User: The target is the bacterial acyl-CoA thioester hydrolase YbgC.

Target sequence: MLETLTPIRVRYAETDAMGIVHHAVYPVWMELGRSEFLRAQGQGYSEWEAQGIFMSVGELKVRYRSPARYDELVQVRTWLKEAGRRRVVFGYEVTRDGQRLAEGESIHIVTGPDGRARVLPDALLAQVAGAVRS

Starting minibinder: MDGFFHIFYGKNFNLSIFVTREKIFLSFTDKKGNPLLGGPVELDKDIDAFILIDKNGNKIEPHEILTKEQIREAKKGLRSLKKEFPEFFEKR

The predicted pose of the binder on its target:
């Protein structure tokens, strides 16, 4: 099973007046994590898109356990929960020094550049199928 | 903070639902991320209904300010979230 760890230093702009990271920031961190994950599999988003294949976000879930604060170093752990011809599902965990701060899941539909549903080509499916973690 | 944040990416708008032990918040944005409408909600005794609360605490029926599509997606989203995280909905 494969996962990536993406370090993020929490920025002032990501926090409220109390120095606590706003809940809407976590989706941005998770997107960065899945971009790095896919690149680690050999071809990143830009290469997939050059082949006419897009992973359009259909749904994103974030569960908050504990807050993150300005200037903390957090890790976004990203892995692939499901990879099929028509959809891909990522899992996420945000930690600080091993403490879980948040967890999440994103559901993606395989589409073409026109936004219409497509089937993931065998070559791209093979790139990610071996990395699936439950 | 103990809670969750769920984004449903739709064709015409995105729906965000933010839930804590104490509050439920709906937010609609256009596809570019601009805010359309949002605020706290109360659930009726039947989970299939919700009421919006304005800044003065007044109850607003959804059909007064939301489109039929927005209401449909909000009800679907709330129903799905209650099924997945029932403990956050048990206090009403």
């Amino acid at each position: 099973m494969l996962e990536t760890l993406t370090p993020i230093r929490v920025r002032y702009a990501e926090t409220d007046a109390m120095g606590i990271v706003h809940h809407a920031v976590y989706p941005v961190w998770m997107e960065l994590g899945r971009s790095e994950f896919l690149r680690a599999q050999g071809q990143g988003y830009s290469e997939w898109e050059a082949q006419g294949i897009f992973m359009s976000v259909g749904e994103l879930k974030v569960r908050y356990r504990s807050p993150a604060r300005y200037d903390e170093l957090v890790q976004v752990r990203t892995w692939l929960k499901e990879a099929g011809r028509r959809r891909v599902v990522f899992g996420y965990e945000v930690t600080r020094d091993g403490q879980r701060l948040a967890e999440g899941e994103s559901i993606h539909i395989v589409t073409g550049p026109d936004g219409r549903a497509r089937v993931l080509p065998d070559a791209l499916l093979a790139q990610v199928a071996g990395a699936v973690r439950s | 903070m103990d809670g969750f944040f769920h984004i449903f990416y739709g064709k015409n708008f995105n729906l965000s639902i933010f839930v804590t032990r104490e509050k439920i918040f709906l937010s609609f944005t256009d596809k570019k991320g601009n805010p359309l409408l949002g605020g706290p909600v109360e659930l009726d005794k039947d989970i299939d209904a919700f009421i919006l609360i304005d800044k003065n605490g007044n109850k607003i029926e959804p059909h007064e300010i939301l489109t039929k599509e927005q209401i449909r997606e909000a009800k679907k989203g709330l129903r799905s979230l209650k099924k997945e995280f029932p403990e956050f909905f048990e206090k009403r």

All structures and binding outcomes here are computed, not measured.

The first trial is G3D/I7T. Binder G3 makes backbone hydrogen bonds with target R63 and Y64, while binder I7 rests on target P27 and L60 and pairs with the L60 backbone. Does G3D/I7T make this a better binder?

Reply: No, it is predicted to be a far worse one, and the starting design remains the incumbent. The variant has no reliable placement on the target. Aspartate may disturb the backbone pairing, or threonine may be too polar for its neighbors, but the trial cannot separate these effects.

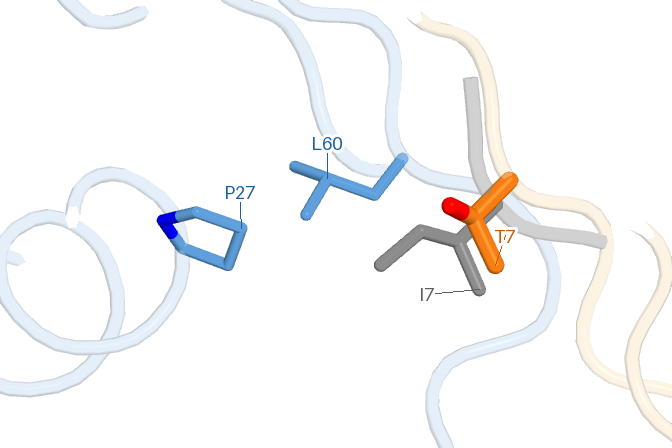
Binder I7T beside target P27 and L60, with the old side chain gray, the new one orange and target residues blue. In every panel, a dashed line is a polar contact in that particular model; the discussion ignores those that don't recur across predictions.

User: Binder F88, in a loop, lies against target R63. If we swap in F88L, does the binder hold on any differently?

Reply: Not really; the predicted hold is the same, so the incumbent stays. L88 makes no lasting target contact, but binder E87 gains a salt bridge to target R63, among other shifts. That may offset the missing ring.

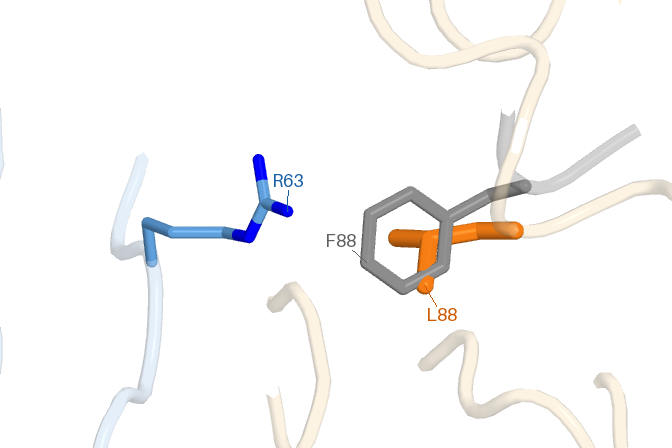
Binder F88L near target R63.

User: Binder E84, on the helix, forms a salt bridge with target K61. What would you expect E84V to do to binding strength?

Reply: Probably weaken it greatly, so E84 stays. No dependable bound structure emerges. Valine removes the charge that complements target K61, and its branching near the backbone suits helices poorly; both may contribute.

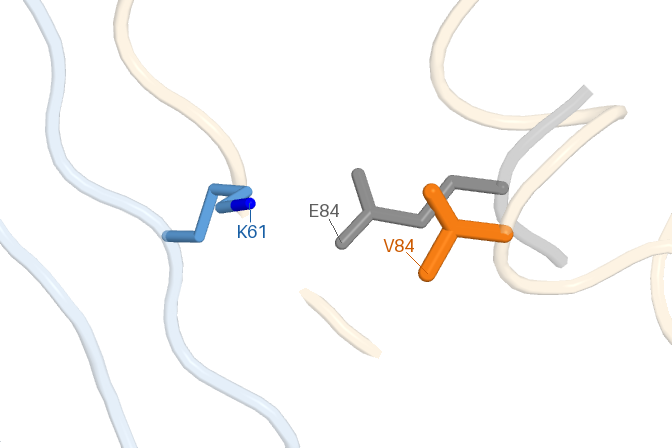
Binder E84V near target K61.

User: Does E84L, replacing that same partner of target K61, make a better binder?

Reply: No, a worse one in the predictions, again with an uncertain placement. The incumbent stands. Leucine suits helices better than valine, which may explain the smaller setback, but both results suggest that the negative charge matters.

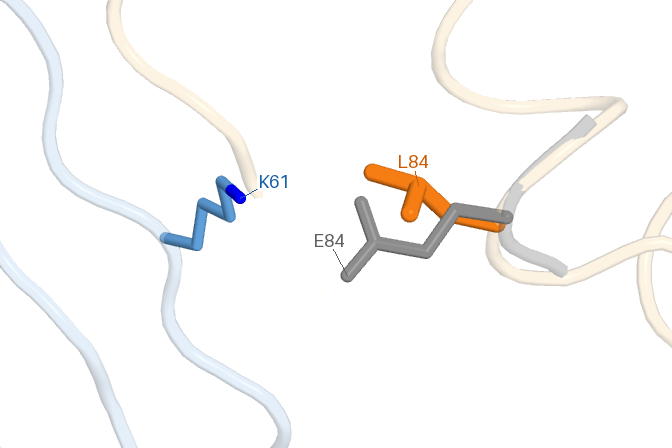
Binder E84L near target K61.

User: Binder F5, on the first strand, touches target H23, P27 and Y64 and pairs with the backbone of target V62. With F5L, does the binder hold on any differently?

Reply: Yes, it is predicted to hold on far better, and F5L becomes the incumbent. L5 keeps the same partners and backbone pairing, so the contacts alone do not explain the gain. Perhaps a smaller, more flexible hydrophobic side chain fits this spot more comfortably than a rigid ring.

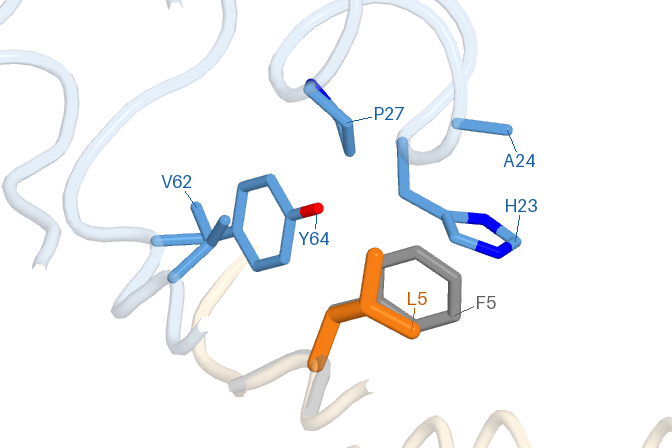
Binder F5L among target H23, A24, P27, V62 and Y64.

User: On that strand, binder F4 leans on target R63 and binder F8 on target E59. What should F4V/F8L do to binding, if anything?

Reply: Probably strengthen it, and both substitutions are carried forward. V4 still meets target R63, while L8 only grazes target G58. Binder M1 gains contact with target H23 and binder S80 hydrogen-bonds to target K61, though binder G3 loses its bond to R63. Less bulk may let the strand settle better, but neither substitution can be credited alone.

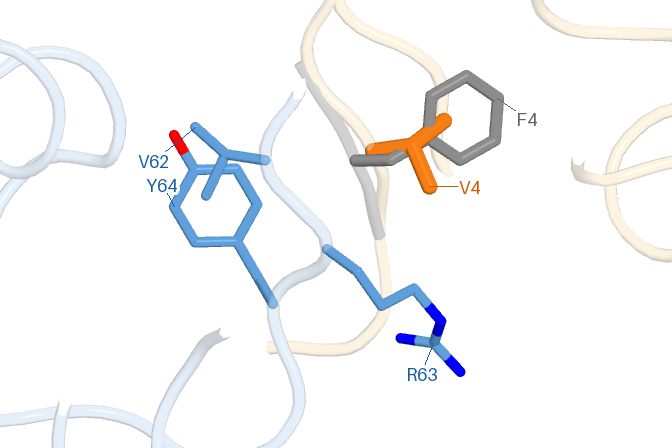
Binder F4V beside target V62, R63 and Y64.

User: Binder M1, at the chain's tip, now contacts target H23 and Y64. Does M1S improve the binder?

Reply: No, it is predicted to be no different, and the incumbent keeps M1. Serine merely brushes target Y64, R65, S66 and P67, which suggests that the methionine's packing contributes little.

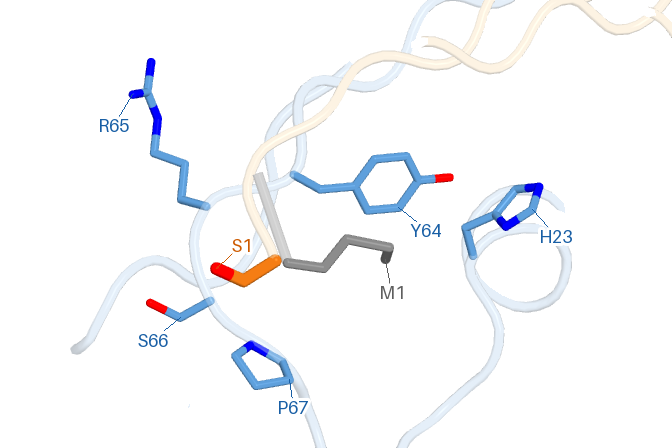
Binder M1S with target H23, Y64, R65, S66 and P67.

User: Binder I7 sits against target P27 and L60. If we swap in I7V, does the hold change?

Reply: Not really; the modelled hold is as before, and I7 stays. Valine gives up that packing but preserves the backbone pairing with target L60, while binder L5 gains contact with target V62. The pairing may matter more here than isoleucine's extra carbon.

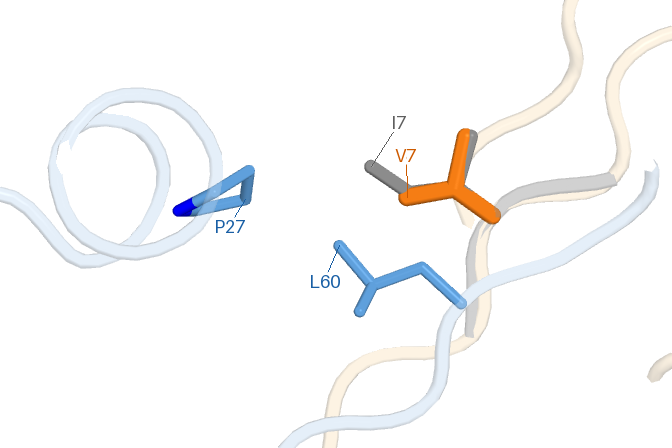
Binder I7V beside target P27 and L60.

User: Binder L5 nestles among target H23, P27 and Y64. How would you expect L5K to affect binding strength?

Reply: Probably weaken it, so L5 stays. Lysine still pairs with the target V62 backbone and touches Y64, but leaves H23 and P27. Binder M1 and I7 also lose packing, and a new salt bridge from binder K76 to target E59 does not make up the difference. A charged tip likely suits this largely nonpolar patch poorly.

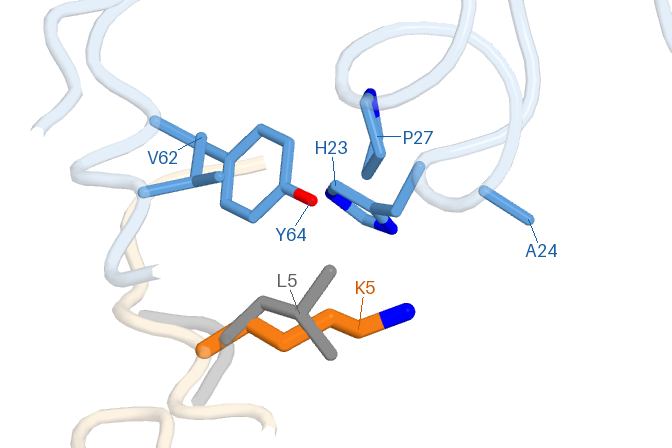
Binder L5K among target H23, A24, P27, V62 and Y64.

User: Binder H6, in the first strand, hydrogen-bonds to target E59 and lies against target K61. Does H6L make a better binder?

Reply: Yes, it is predicted to, and H6L joins the incumbent. Leucine gives up the hydrogen bond and rests on both E59 and K61. Binder L5 also gains contact with target V62, and binder L8 with target E59. Glutamate and lysine have nonpolar stems, and covering them may be worth more than a hydrogen bond that competes with water.

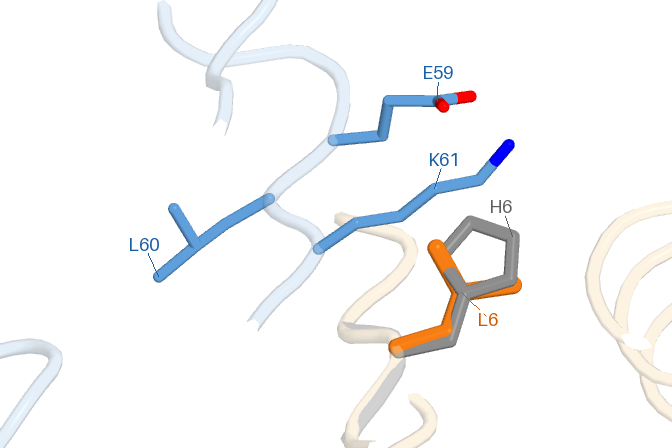
Binder H6L beside target E59, L60 and K61.

User: Binder L6 now spans target E59 and K61. Does the L6I variant hold on any differently?

Reply: Not really; the prediction is about the same, and L6 stays. Isoleucine covers the same target residues, although binder L5 slips off target P27. Either aliphatic shape seems adequate at position 6.

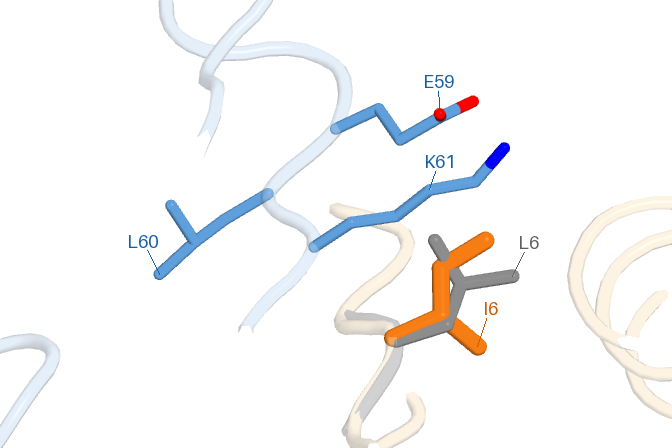
Binder L6I beside target E59, L60 and K61.

User: Binder F18 reaches from the second strand to target H23 and Y64. What would you expect from F18W?

Reply: Probably no change in binding, so the incumbent stands. Tryptophan meets the same partners, while binder L5 loses its packing against target V62. There appears to be room for the larger ring, but no reward for it.

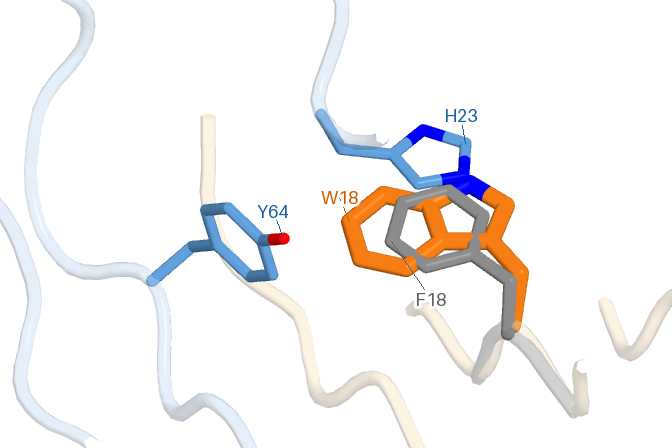
Binder F18W beside target H23 and Y64.

User: Binder G3 pairs with the backbone of target Y64, while binder F50, in a loop, has no persistent target contact. Does G3A/F50L make a better binder?

Reply: No, it is computed to be no different, and neither substitution is kept. A3 retains the pairing and adds packing against Y64, while L50 stays off the interface. Binder M1 loses target H23 and binder L5 loses target P27, possibly cancelling any benefit from the added methyl group.

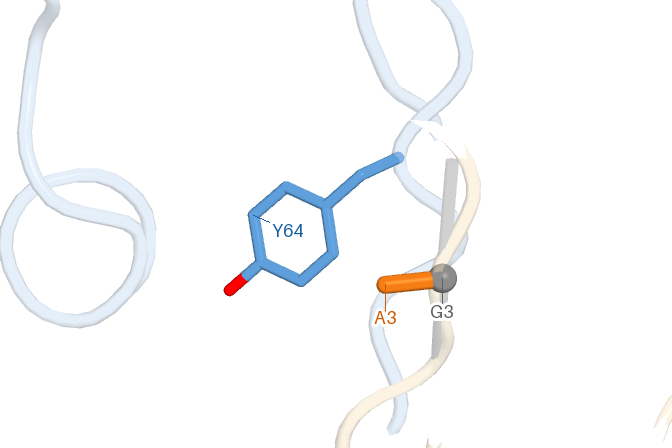
Binder G3A beside target Y64.

User: Binder L5 contacts target H23, P27, V62 and Y64, and binder L8 rests on target E59. If we swap in L5Y/L8R, does the hold change?

Reply: Yes, the predicted hold is weaker, and both leucines stay. Y5 reaches target A24 and keeps its backbone pairing, but no longer packs against V62. R8 forms a salt bridge with target E59, while binder Y9 loses touch with that residue. Given the F5L result, restoring a ring at position 5 is a plausible cause, though L8R could also be responsible.

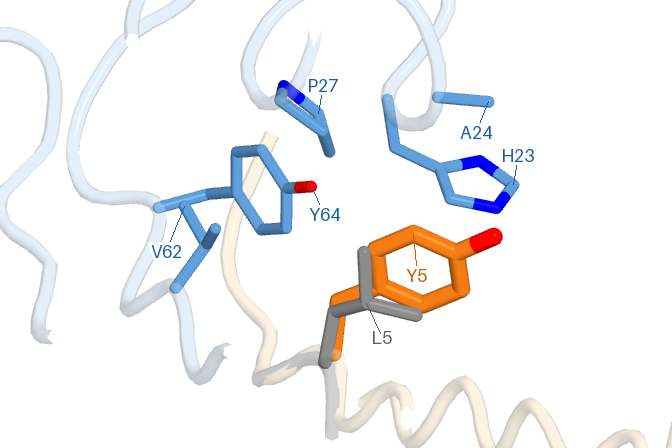
Binder L5Y among target H23, A24, P27, V62 and Y64.

User: Binder D2, in the opening loop, forms a salt bridge with target R63. What is D2V likely to do to binding strength?

Reply: Probably nothing, so D2 stays. Valine only skims target Y64 and R65. However, binder E87 picks up a salt bridge with target R63, and binder R21 no longer sits close to that like charge. These shifts may compensate for losing the aspartate.

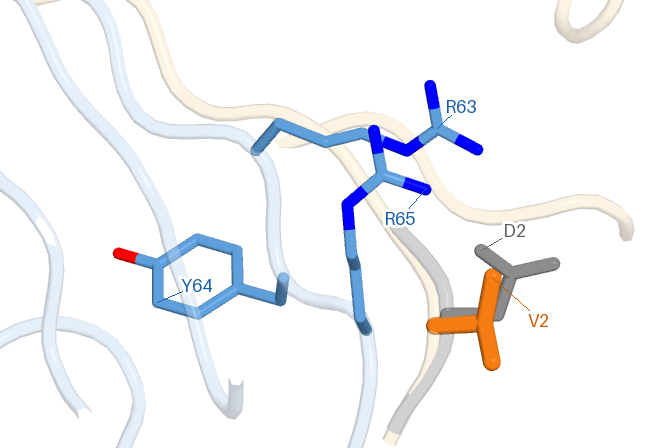
Binder D2V near target R63, Y64 and R65.

User: Binder G3 pairs with target Y64, and binder S80, on the helix, hydrogen-bonds to target K61. Does G3A/S80R improve the binder?

Reply: No, predicted binding is about the same, and the incumbent stays. A3 again adds packing against Y64, and R80 trades the K61 bond for a salt bridge with target E59. Binder L5 and I7 lose target P27, and binder L6 loses K61, so gains and losses may balance.

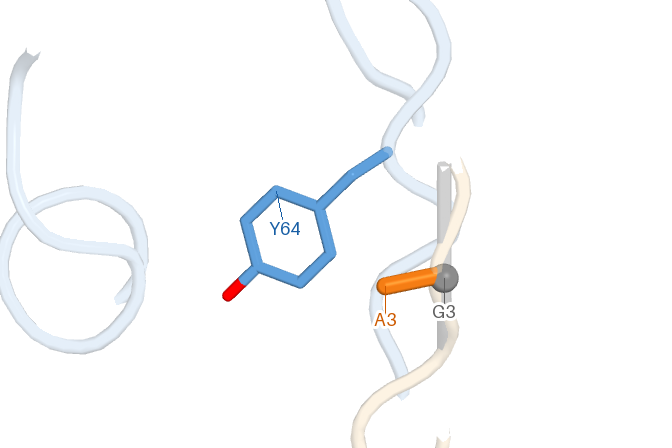
Binder G3A next to target Y64.

User: Next to binder G3 and its backbone bond with target Y64, binder V4 touches target R63. Does G3A/V4L hold on any differently?

Reply: Not really; the modelled hold is unchanged, and neither substitution is carried forward. A3 lies against Y64 and L4 against R63. Binder L81 gains contact with target K61 and binder E87 bridges to R63, while binder L5 and I7 lose packing against target V62 and P27, respectively. The added bulk seems only to redistribute contacts.

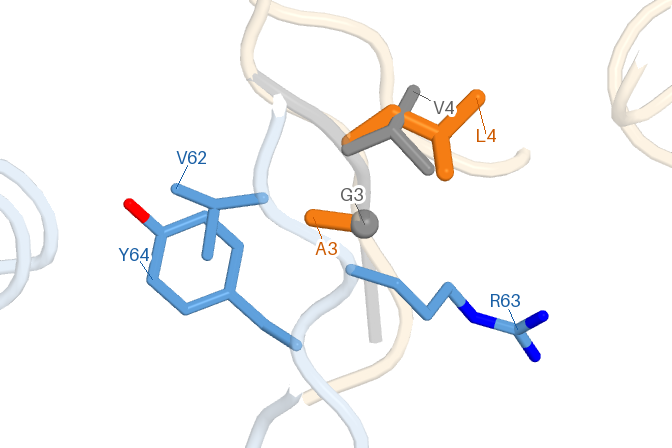
Binder G3A/V4L beside target V62, R63 and Y64.

User: Which design comes out best overall?

Reply: The incumbent carrying F4V/F5L/H6L/F8L. It is predicted to bind far better than the starting design, and its interface is modelled with confidence.

Final sequence: MDGVLLILYGKNFNLSIFVTREKIFLSFTDKKGNPLLGGPVELDKDIDAFILIDKNGNKIEPHEILTKEQIREAKKGLRSLKKEFPEFFEKR

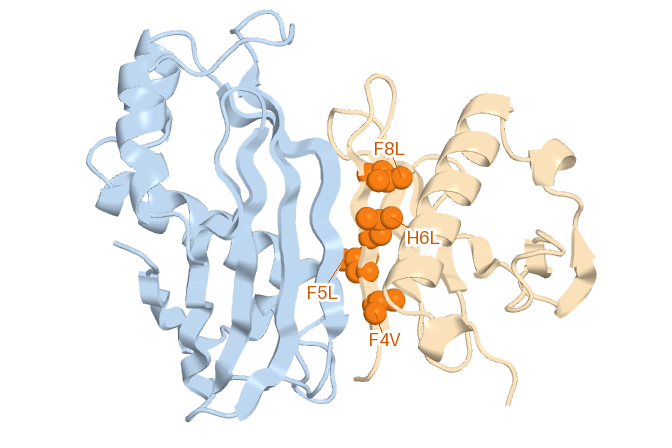
The final complex, with the target pale blue, the binder pale orange and the F4V/F5L/H6L/F8L side chains as orange spheres.

User: What does this target want from a binder?

Reply: The predictions favor a strand laid alongside the target's own, with binder positions 3, 5, 7 and 9 pairing with the backbones of target Y64, V62, L60 and G58.

On one face, they favor leucine at binder position 5, against target H23, P27, V62 and Y64. Beside it, isoleucine or valine serves at position 7, and phenylalanine or tryptophan at 18. On the other face, they favor leucine or isoleucine at binder position 6, across target E59 and K61. Valine at 4 and leucine at 8, taken together, do better than phenylalanines. From the helix, binder E84 should keep its negative charge opposite target K61.

The predictions argue against phenylalanine or lysine at binder position 5, valine or leucine at 84, and the combinations G3D/I7T and L5Y/L8R. The substitutions tried at binder positions 1, 2 and 88 make little difference, and variants with new salt bridges to target E59 or R63 show no gain. The favored binder keeps its backbone pairing and the E84 salt bridge, and lines the middle of its first strand with medium-sized aliphatic side chains.